# Antibody Fv variants against Rpo5

The target was DNA-directed RNA polymerase subunit Rpo5 from the DPANN group.

Target sequence: MHLEAKLLDNILIPKHEKLSAKETEAVLKKYKITTVELPKILKTDPALSEMKVNAGDVIKITRKSQTAGESFYFRVVIEGK

Starting heavy chain (HC) and light chain (LC), each numbered sequentially: VH: QVQLQESGPGLVKPSETLSLTCTVSGFSVSKYYLHWVRQAPGKGLEWLGVIYGGGTTYYNTPFTSRLTISVDTSKNQFSLKLSSVTAADTAVYYCARGMEEAFDHWGQGTLVTVSS VL: EIVLTQSPDFQSVTPKEKVTITCRASQSVFQELHWYQQKPDQSPKLLIKHVDESASGIPSRFSGSGSGTDFTLTINSLEAEDAATYYCQQSSNYPYTFGQGTKLEIK

Predicted starting complex, target first:
């Protein structure tokens, strides 16, 4: 049971990756927005702990679901308190 | 089984500090977003704030000067302190686990009454 | 901060009918919109995350739809046990906010 809960935790944590400047520009152009309008993720988020990120960086989040297969979501890094 | 349970005093005097602890089992407090949400009697849900791994917090605007959320990884707990309370802080307080910023598990809630 | 406005505030409904509840955001929340059910004297329960993804163990009669600023929770063929208050919640920007709630009662 505890082992099964840990496996489920790993499965439920989606892939996070930092976008390049070019990739970021493409996302912002697609949505016709600036990074200020993107959903937010804190710089200290545990999913980012193995990356070097700064405020303003855009993170691509890949989620798998039973209904959609893979879906991509984007968040901009912000500083927390 | 994932479980969260709030504990702390049910009665707090005005101007004092409200203090609650959420004890969790079935997951590590270090791997999830941990939230506090409250609900005044007969009212809707109000998000208070979050703590992320490493102790970084974000508080709802009206609470930035009064609210402290902290985590104790050795006890697998996180806590809330709300200073300078008034009757307006009377509510049921919930702790909740964040999964992709949705709250997938909640404690049972604990009523805290602020009264003389 | 992002204001979520639900409609209606209250609805008296008959079992087996289709029920829709709407949530309108004051600015785009993209796909970061979630739905909760709260029965009397209980804690909230996650129904739908990210607009249309059912949470674990949620009956198929619950579904979500929408995008950007306009979202809908649908209950196909209402059951008596669905009498509850329903809330939408956004996680697009801090502070996270909830709608004011929609209370469903059984006729």
């Amino acid at each position: 049971m505890h082992l099964e809960a840990k496996l489920l935790d790993n499965i439920l944590i989606p892939k996070h990756e930092k976008l390049s400047a070019k990739e970021t520009e493409a996302v912002l152009k697609k949505y016709k927005i600036t990074t200020v309008e993107l959903p937010k993720i804190l710089k200290t988020d545990p999913a980012l702990s193995e990356m070097k990120v700064n405020a303003g960086d855009v993170i691509k989040i890949t989620r798998k679901s039973q209904t959609a297969g893979e879906s991509f979501y984007f968040r901009v890094v912000i500083e927390g308190k | 089984q994932v479980q969260l349970q709030e504990s702390g005093p049910g009665l707090v005097k005005p101007s004092e500090t409200l203090s609650l602890t959420c004890t969790v089992s079935g997951f590590s407090v270090s791997k999830y977003y941990l939230h506090w949400v409250r609900q005044a009697p007969g009212k809707g849900l109000e998000w208070l704030g979050v703590i992320y791994g490493g102790g970084t917090t974000y508080y709802n605007t009206p609470f930035t000067s009064r609210l402290t959320i902290s985590v104790d990884t050795s006890k697998n707990q996180f806590s809330l302190k709300l200073s300078s309370v008034t009757a307006a802080d009377t509510a049921v307080y919930y702790c909740a686990r964040g999964m992709e910023e949705a709250f997938d598990h909640w404690g049972q809630g604990t009523l805290v009454t602020v009264s003389s | 901060e992002i204001v979520l406005t639900q409609s209606p505030d209250f609805q008296s409904v008959t079992p087996k009918e289709k029920v829709t509840i709407t949530c309108r955001a004051s600015q785009s929340v993209f796909q970061e919109l979630h739905w909760y059910q709260q029965k009397p004297d209980q804690s909230p329960k996650l129904l739908i995350k990210h607009v249309d993804e059912s949470a674990s163990g949620i009956p198929s009669r619950f579904s979500g739809s929408g995008s950007g600023t306009d979202f809908t929770l649908t209950i196909n063929s209402l059951e008596a046990e669905d009498a509850a208050t329903y809330y939408c919640q956004q996680s697009s920007n801090y502070p996270y906010t909830f709608g004011q709630g929609t209370k469903l009662e059984i006729k």

All structures and outcomes here were computed from models of the interface, and none was measured.

## HC E101Q

HC E101Q, in CDR-H3, ranked worse than the starting design, which remained the current lead. The glutamate had formed a salt bridge with target R75, despite lying near the like charge of target D45. Neutral glutamine yielded no reliable pose, suggesting that the attraction mattered more than the repulsion.

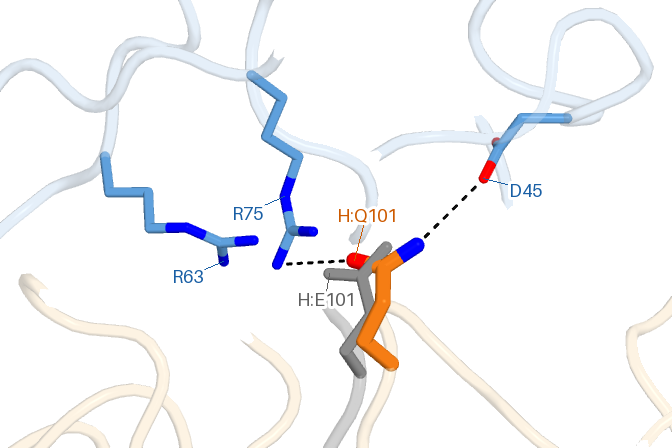
HC E101Q, with the old side chain in gray, the new one in orange and target D45, R63 and R75 in blue. Dashes in these pictures mark polar contacts in a single prediction; the description keeps to bonds found in a majority of the models.

## HC S30R

HC S30R, in CDR-H1, was predicted to bind better and became the current lead. Serine had made no consistent contact, and arginine only grazed target I11, so the benefit may have been indirect. HC Y32, Y33 and Y58 gained packing against target L12, P46 and L42, respectively, while HC T56 lost its packing with target T44, as did LC Y94 with target I78.

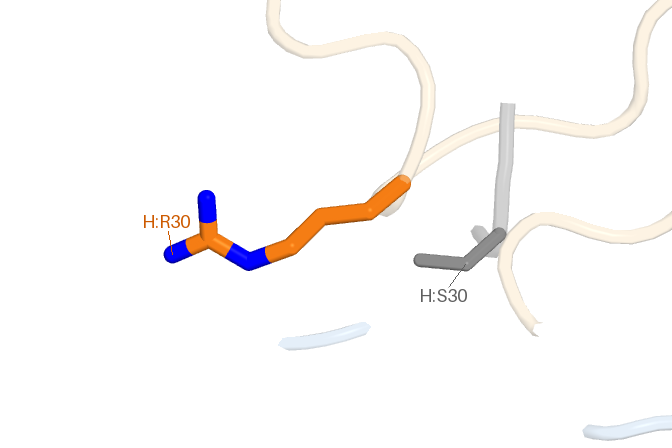
HC S30R, with no target residue near enough to draw.

## HC V29L

The CDR-H1 swap HC V29L was computed to be unfavorable and was dropped. Neither residue engaged the target consistently, but the pose moved, perhaps because the larger leucine reshaped the loop. HC T56 and T57 gained contacts, while HC Y32 and Y58 came away from target L12 and L42.

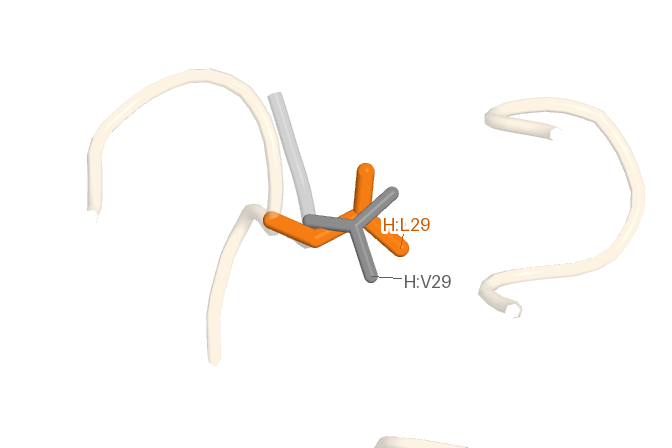
HC V29L, with the old binder overlaid on the new pose and no target residue in drawing range.

## HC E101Q with S30R

Repeated alongside HC R30, HC E101Q ranked far worse and was discarded. In the current lead, the glutamate had paired with both target R63 and R75. Without its charge, the complex again could not be modelled with confidence.

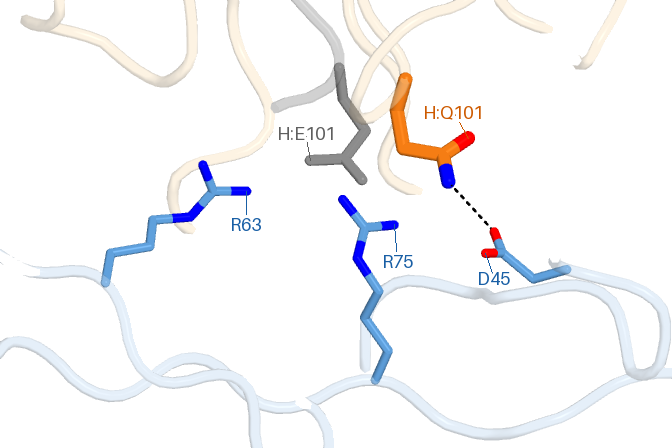
HC E101Q beside target D45, R63 and R75.

## HC G53S

The variant carrying HC G53S, in CDR-H2, was predicted to bind worse and was not kept. Neither residue held a target contact, so the effect was probably indirect. LC Y94 regained target I78, but HC Y32, Y52 and Y58 lost packing against target L12, D45 and L42, respectively.

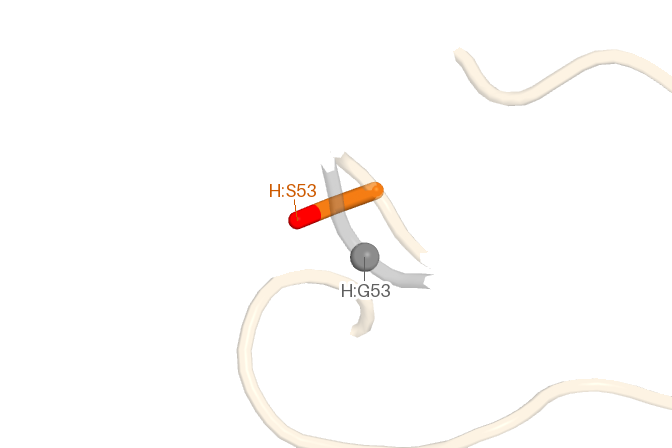
HC G53S, with the old binder overlaid on the new pose and no target residue close enough to show.

## LC N93D

LC N93D, in CDR-L3, ranked worse, leaving the current lead unchanged. Both side chains rested against target K40, and the new negative charge formed no salt bridge with that lysine. The contacts did not explain the decline.

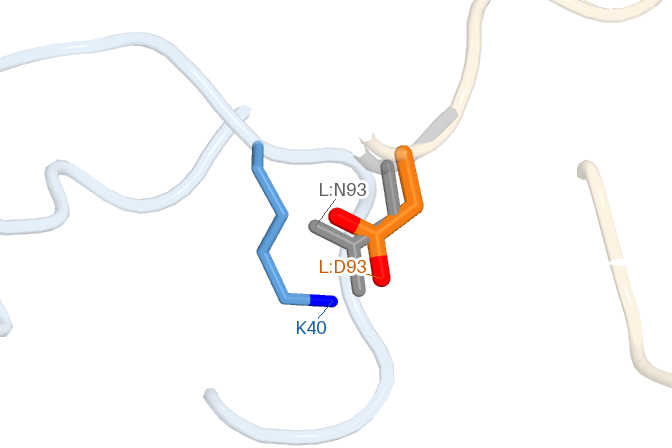
LC N93D next to target K40.

## LC S92A

LC S92A, also in CDR-L3, ranked about the same and was not adopted. Alanine preserved the packing with target P39 and the hydrogen bond to target K40, which joined the two backbones and needed no hydroxyl. HC E100 lost packing against target R63 at no evident cost.

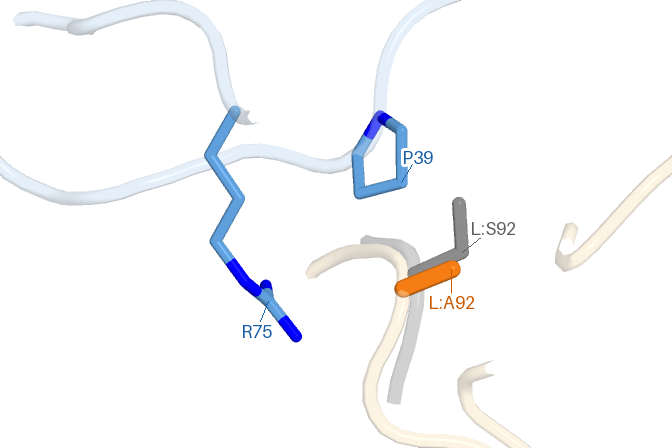
LC S92A with target P39 and R75.

## HC Y52D

HC Y52D, in CDR-H2, was computed to be unfavorable and was set aside. Tyrosine had spread across target L42, T44, D45 and P46, whereas aspartate reached only T44, forming a hydrogen bond. HC Y33 and T56 gained contacts as HC Y32 and Y58 lost theirs. A charged group may have suited this partly nonpolar patch poorly, especially near target D45.

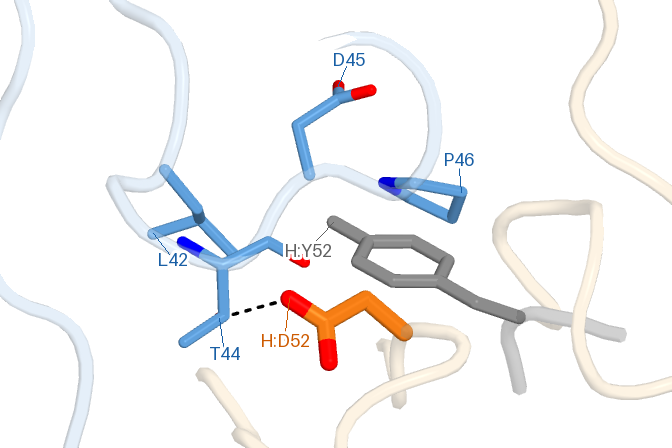
HC Y52D among target L42, T44, D45 and P46.

## LC E32D

The CDR-L1 swap LC E32D was predicted to bind far worse and was rejected. Glutamate had lain against target P39 and formed salt bridges with target R63 and R75. Aspartate kept the charge but gave no dependable pose, suggesting that a side chain one carbon shorter lacked the necessary reach.

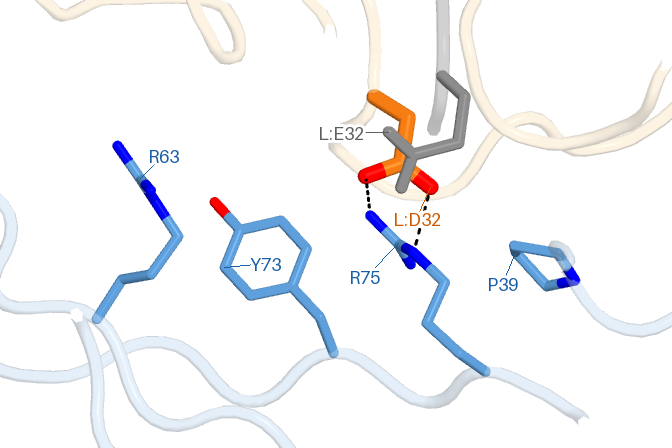
LC E32D with target P39, R63, Y73 and R75.

## HC Y52V

HC Y52V ranked better and joined HC S30R in the current lead. Of the tyrosine's partners, valine kept only target P46, and the binder settled differently. HC Y33 moved from target P46 to L42, HC T56 gained packing and a hydrogen bond with target T44, and HC Y32 and Y58 left target L12 and L42. A compact nonpolar group may have matched the proline ring while giving neighboring residues room.

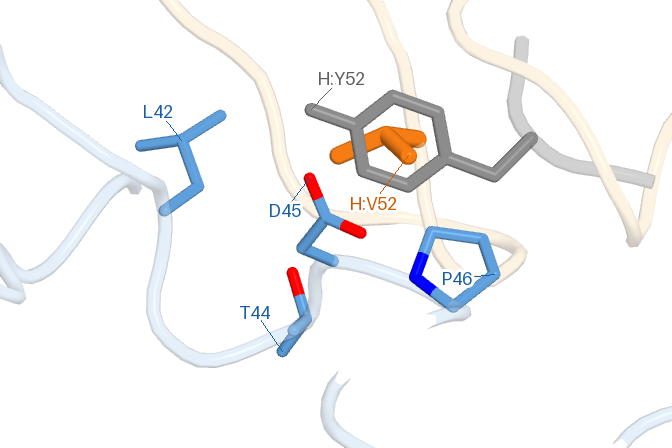
HC Y52V among target L42, T44, D45 and P46.

## LC S92A with HC Y52V

On the new current lead, LC S92A again left the ranking essentially unchanged and was not retained. The backbone hydrogen bond to target K40 persisted. Alanine added packing with target P39, and the LC S91 backbone bonded to target R75, without a clear predicted benefit.

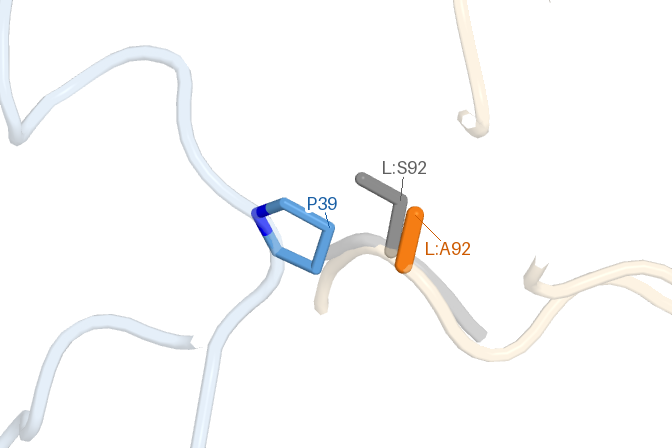
LC S92A beside target P39.

## HC V52T

HC V52T was predicted to bind worse, so valine stayed. Threonine, similar in shape but polar, traded packing against target P46 for a hydrogen bond to target T44, and contacts gained elsewhere did not compensate. Aspartate had also bonded to T44 and lost P46, which supported a preference for nonpolar contact here.

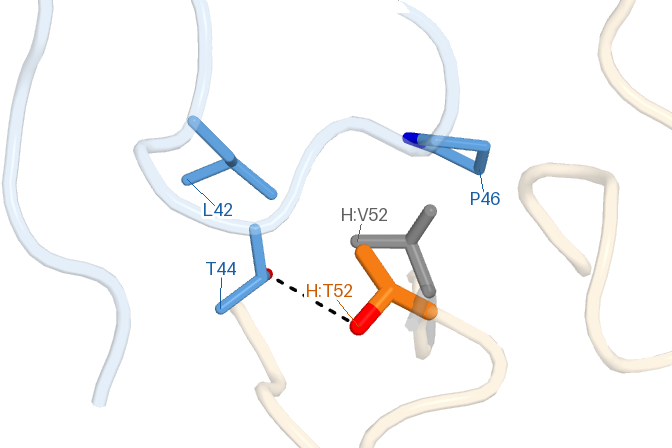
HC V52T with target L42, T44 and P46.

## HC K31L

The CDR-H1 swap HC K31L was computed to be roughly neutral and was left out. Lysine and leucine each only brushed target P46, consistent with a peripheral position where charge mattered little.

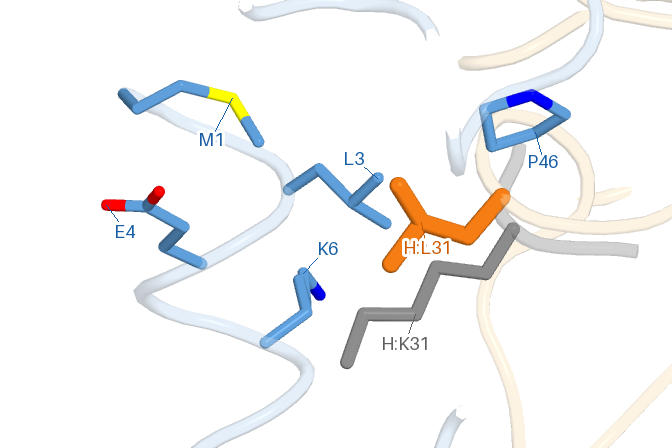
HC K31L with target M1, L3, E4, K6 and P46.

## HC E101D

HC E101D ranked level with the current lead, which kept its glutamate. Aspartate retained the salt bridge to target R75, while shedding both the packing against it and the close approach to target D45. Taken with the glutamine variants, this suggested that charge mattered more than length here.

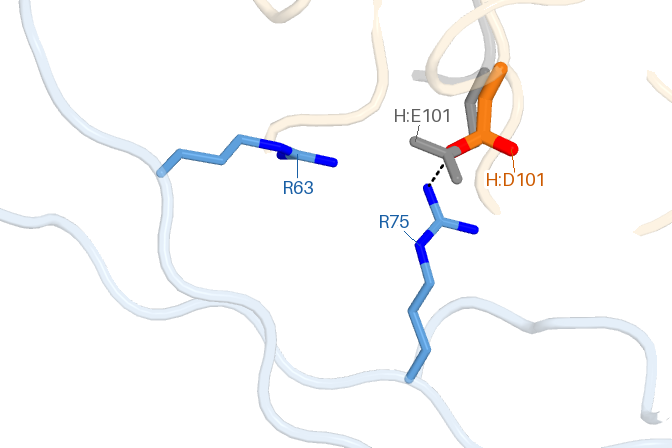
HC E101D beside target R63 and R75.

## HC M99R

Predicted binding was about the same with HC M99R, in CDR-H3, and the swap was not carried forward. Methionine had no persistent contact in the current lead, and arginine only skimmed target L12. New contacts from LC H50, S91 and S92 brought no clear gain.

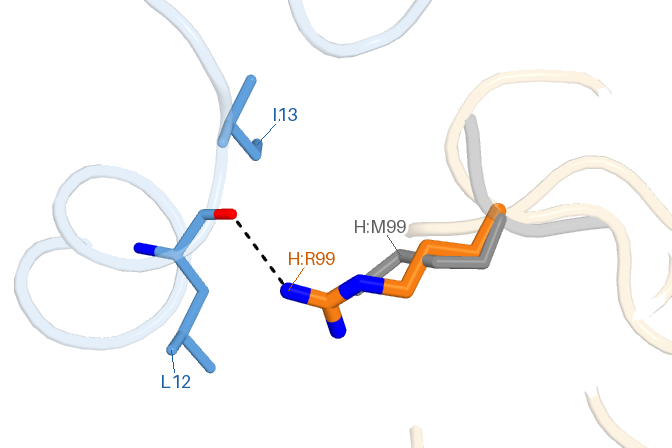
HC M99R near target L12 and I13.

## HC G53S with Y52V

Next to HC V52, HC G53S again ranked worse, and glycine was kept. Both residues only just reached target T44. HC Y33 gained packing with target P46, but HC E101 lost its salt bridge to target R75. In both backgrounds, glycine may have allowed a loop shape that serine disturbed.

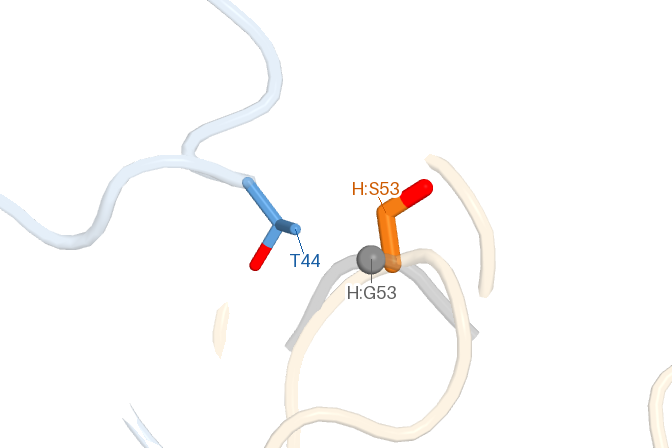
HC G53S near target T44.

## HC Y33F

HC Y33F, in CDR-H1, was computed to be strongly unfavorable and was discarded. Tyrosine had nestled against target L42 and D45 and hydrogen-bonded to the latter. Phenylalanine, lacking only the hydroxyl, produced no trustworthy pose, which pointed to that bond as an anchor.

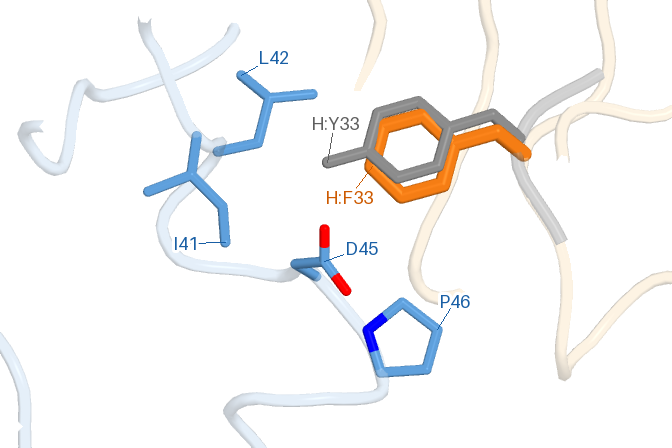
HC Y33F with target I41, L42, D45 and P46.

## The design with HC S30R and Y52V

The best design overall carried HC S30R and Y52V. It ranked far better than the start, although confidence in its predicted interface was moderate.

Final sequence: VH: QVQLQESGPGLVKPSETLSLTCTVSGFSVRKYYLHWVRQAPGKGLEWLGVIVGGGTTYYNTPFTSRLTISVDTSKNQFSLKLSSVTAADTAVYYCARGMEEAFDHWGQGTLVTVSS VL: EIVLTQSPDFQSVTPKEKVTITCRASQSVFQELHWYQQKPDQSPKLLIKHVDESASGIPSRFSGSGSGTDFTLTINSLEAEDAATYYCQQSSNYPYTFGQGTKLEIK

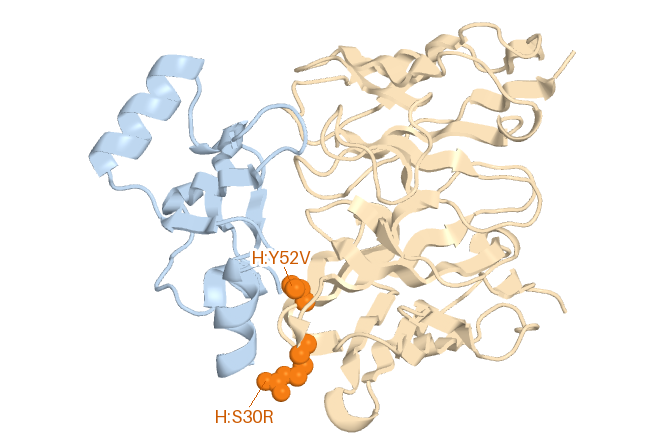
The final complex, with the target in pale blue, the binder in pale orange and HC R30 and V52 as orange spheres.

The predictions favored acidic side chains facing target R63 and R75: glutamate at LC 32, and either glutamate or aspartate at HC 101. Around target L42 to P46, they favored a hydrogen-bonding tyrosine at HC 33, a small nonpolar residue at HC 52 and glycine at HC 53. Arginine was preferred to serine at HC 30, and asparagine to aspartate at LC 93, for less certain reasons. HC 31, HC 99 and LC 92 tolerated the swaps tried.

The modelled interface also included residues that were never varied, notably LC F30 against target I33 and E37 to P39, LC Y94 against target L42 and I78, HC T56 bonded to target T44, and HC E100 paired with target R63.

The predictions weighed most heavily against three seemingly mild changes: neutralizing HC E101, shortening LC E32 and removing the hydroxyl of HC Y33. They also disfavored small polar residues at HC 52 and the added bulk tried at HC 29 and HC 53.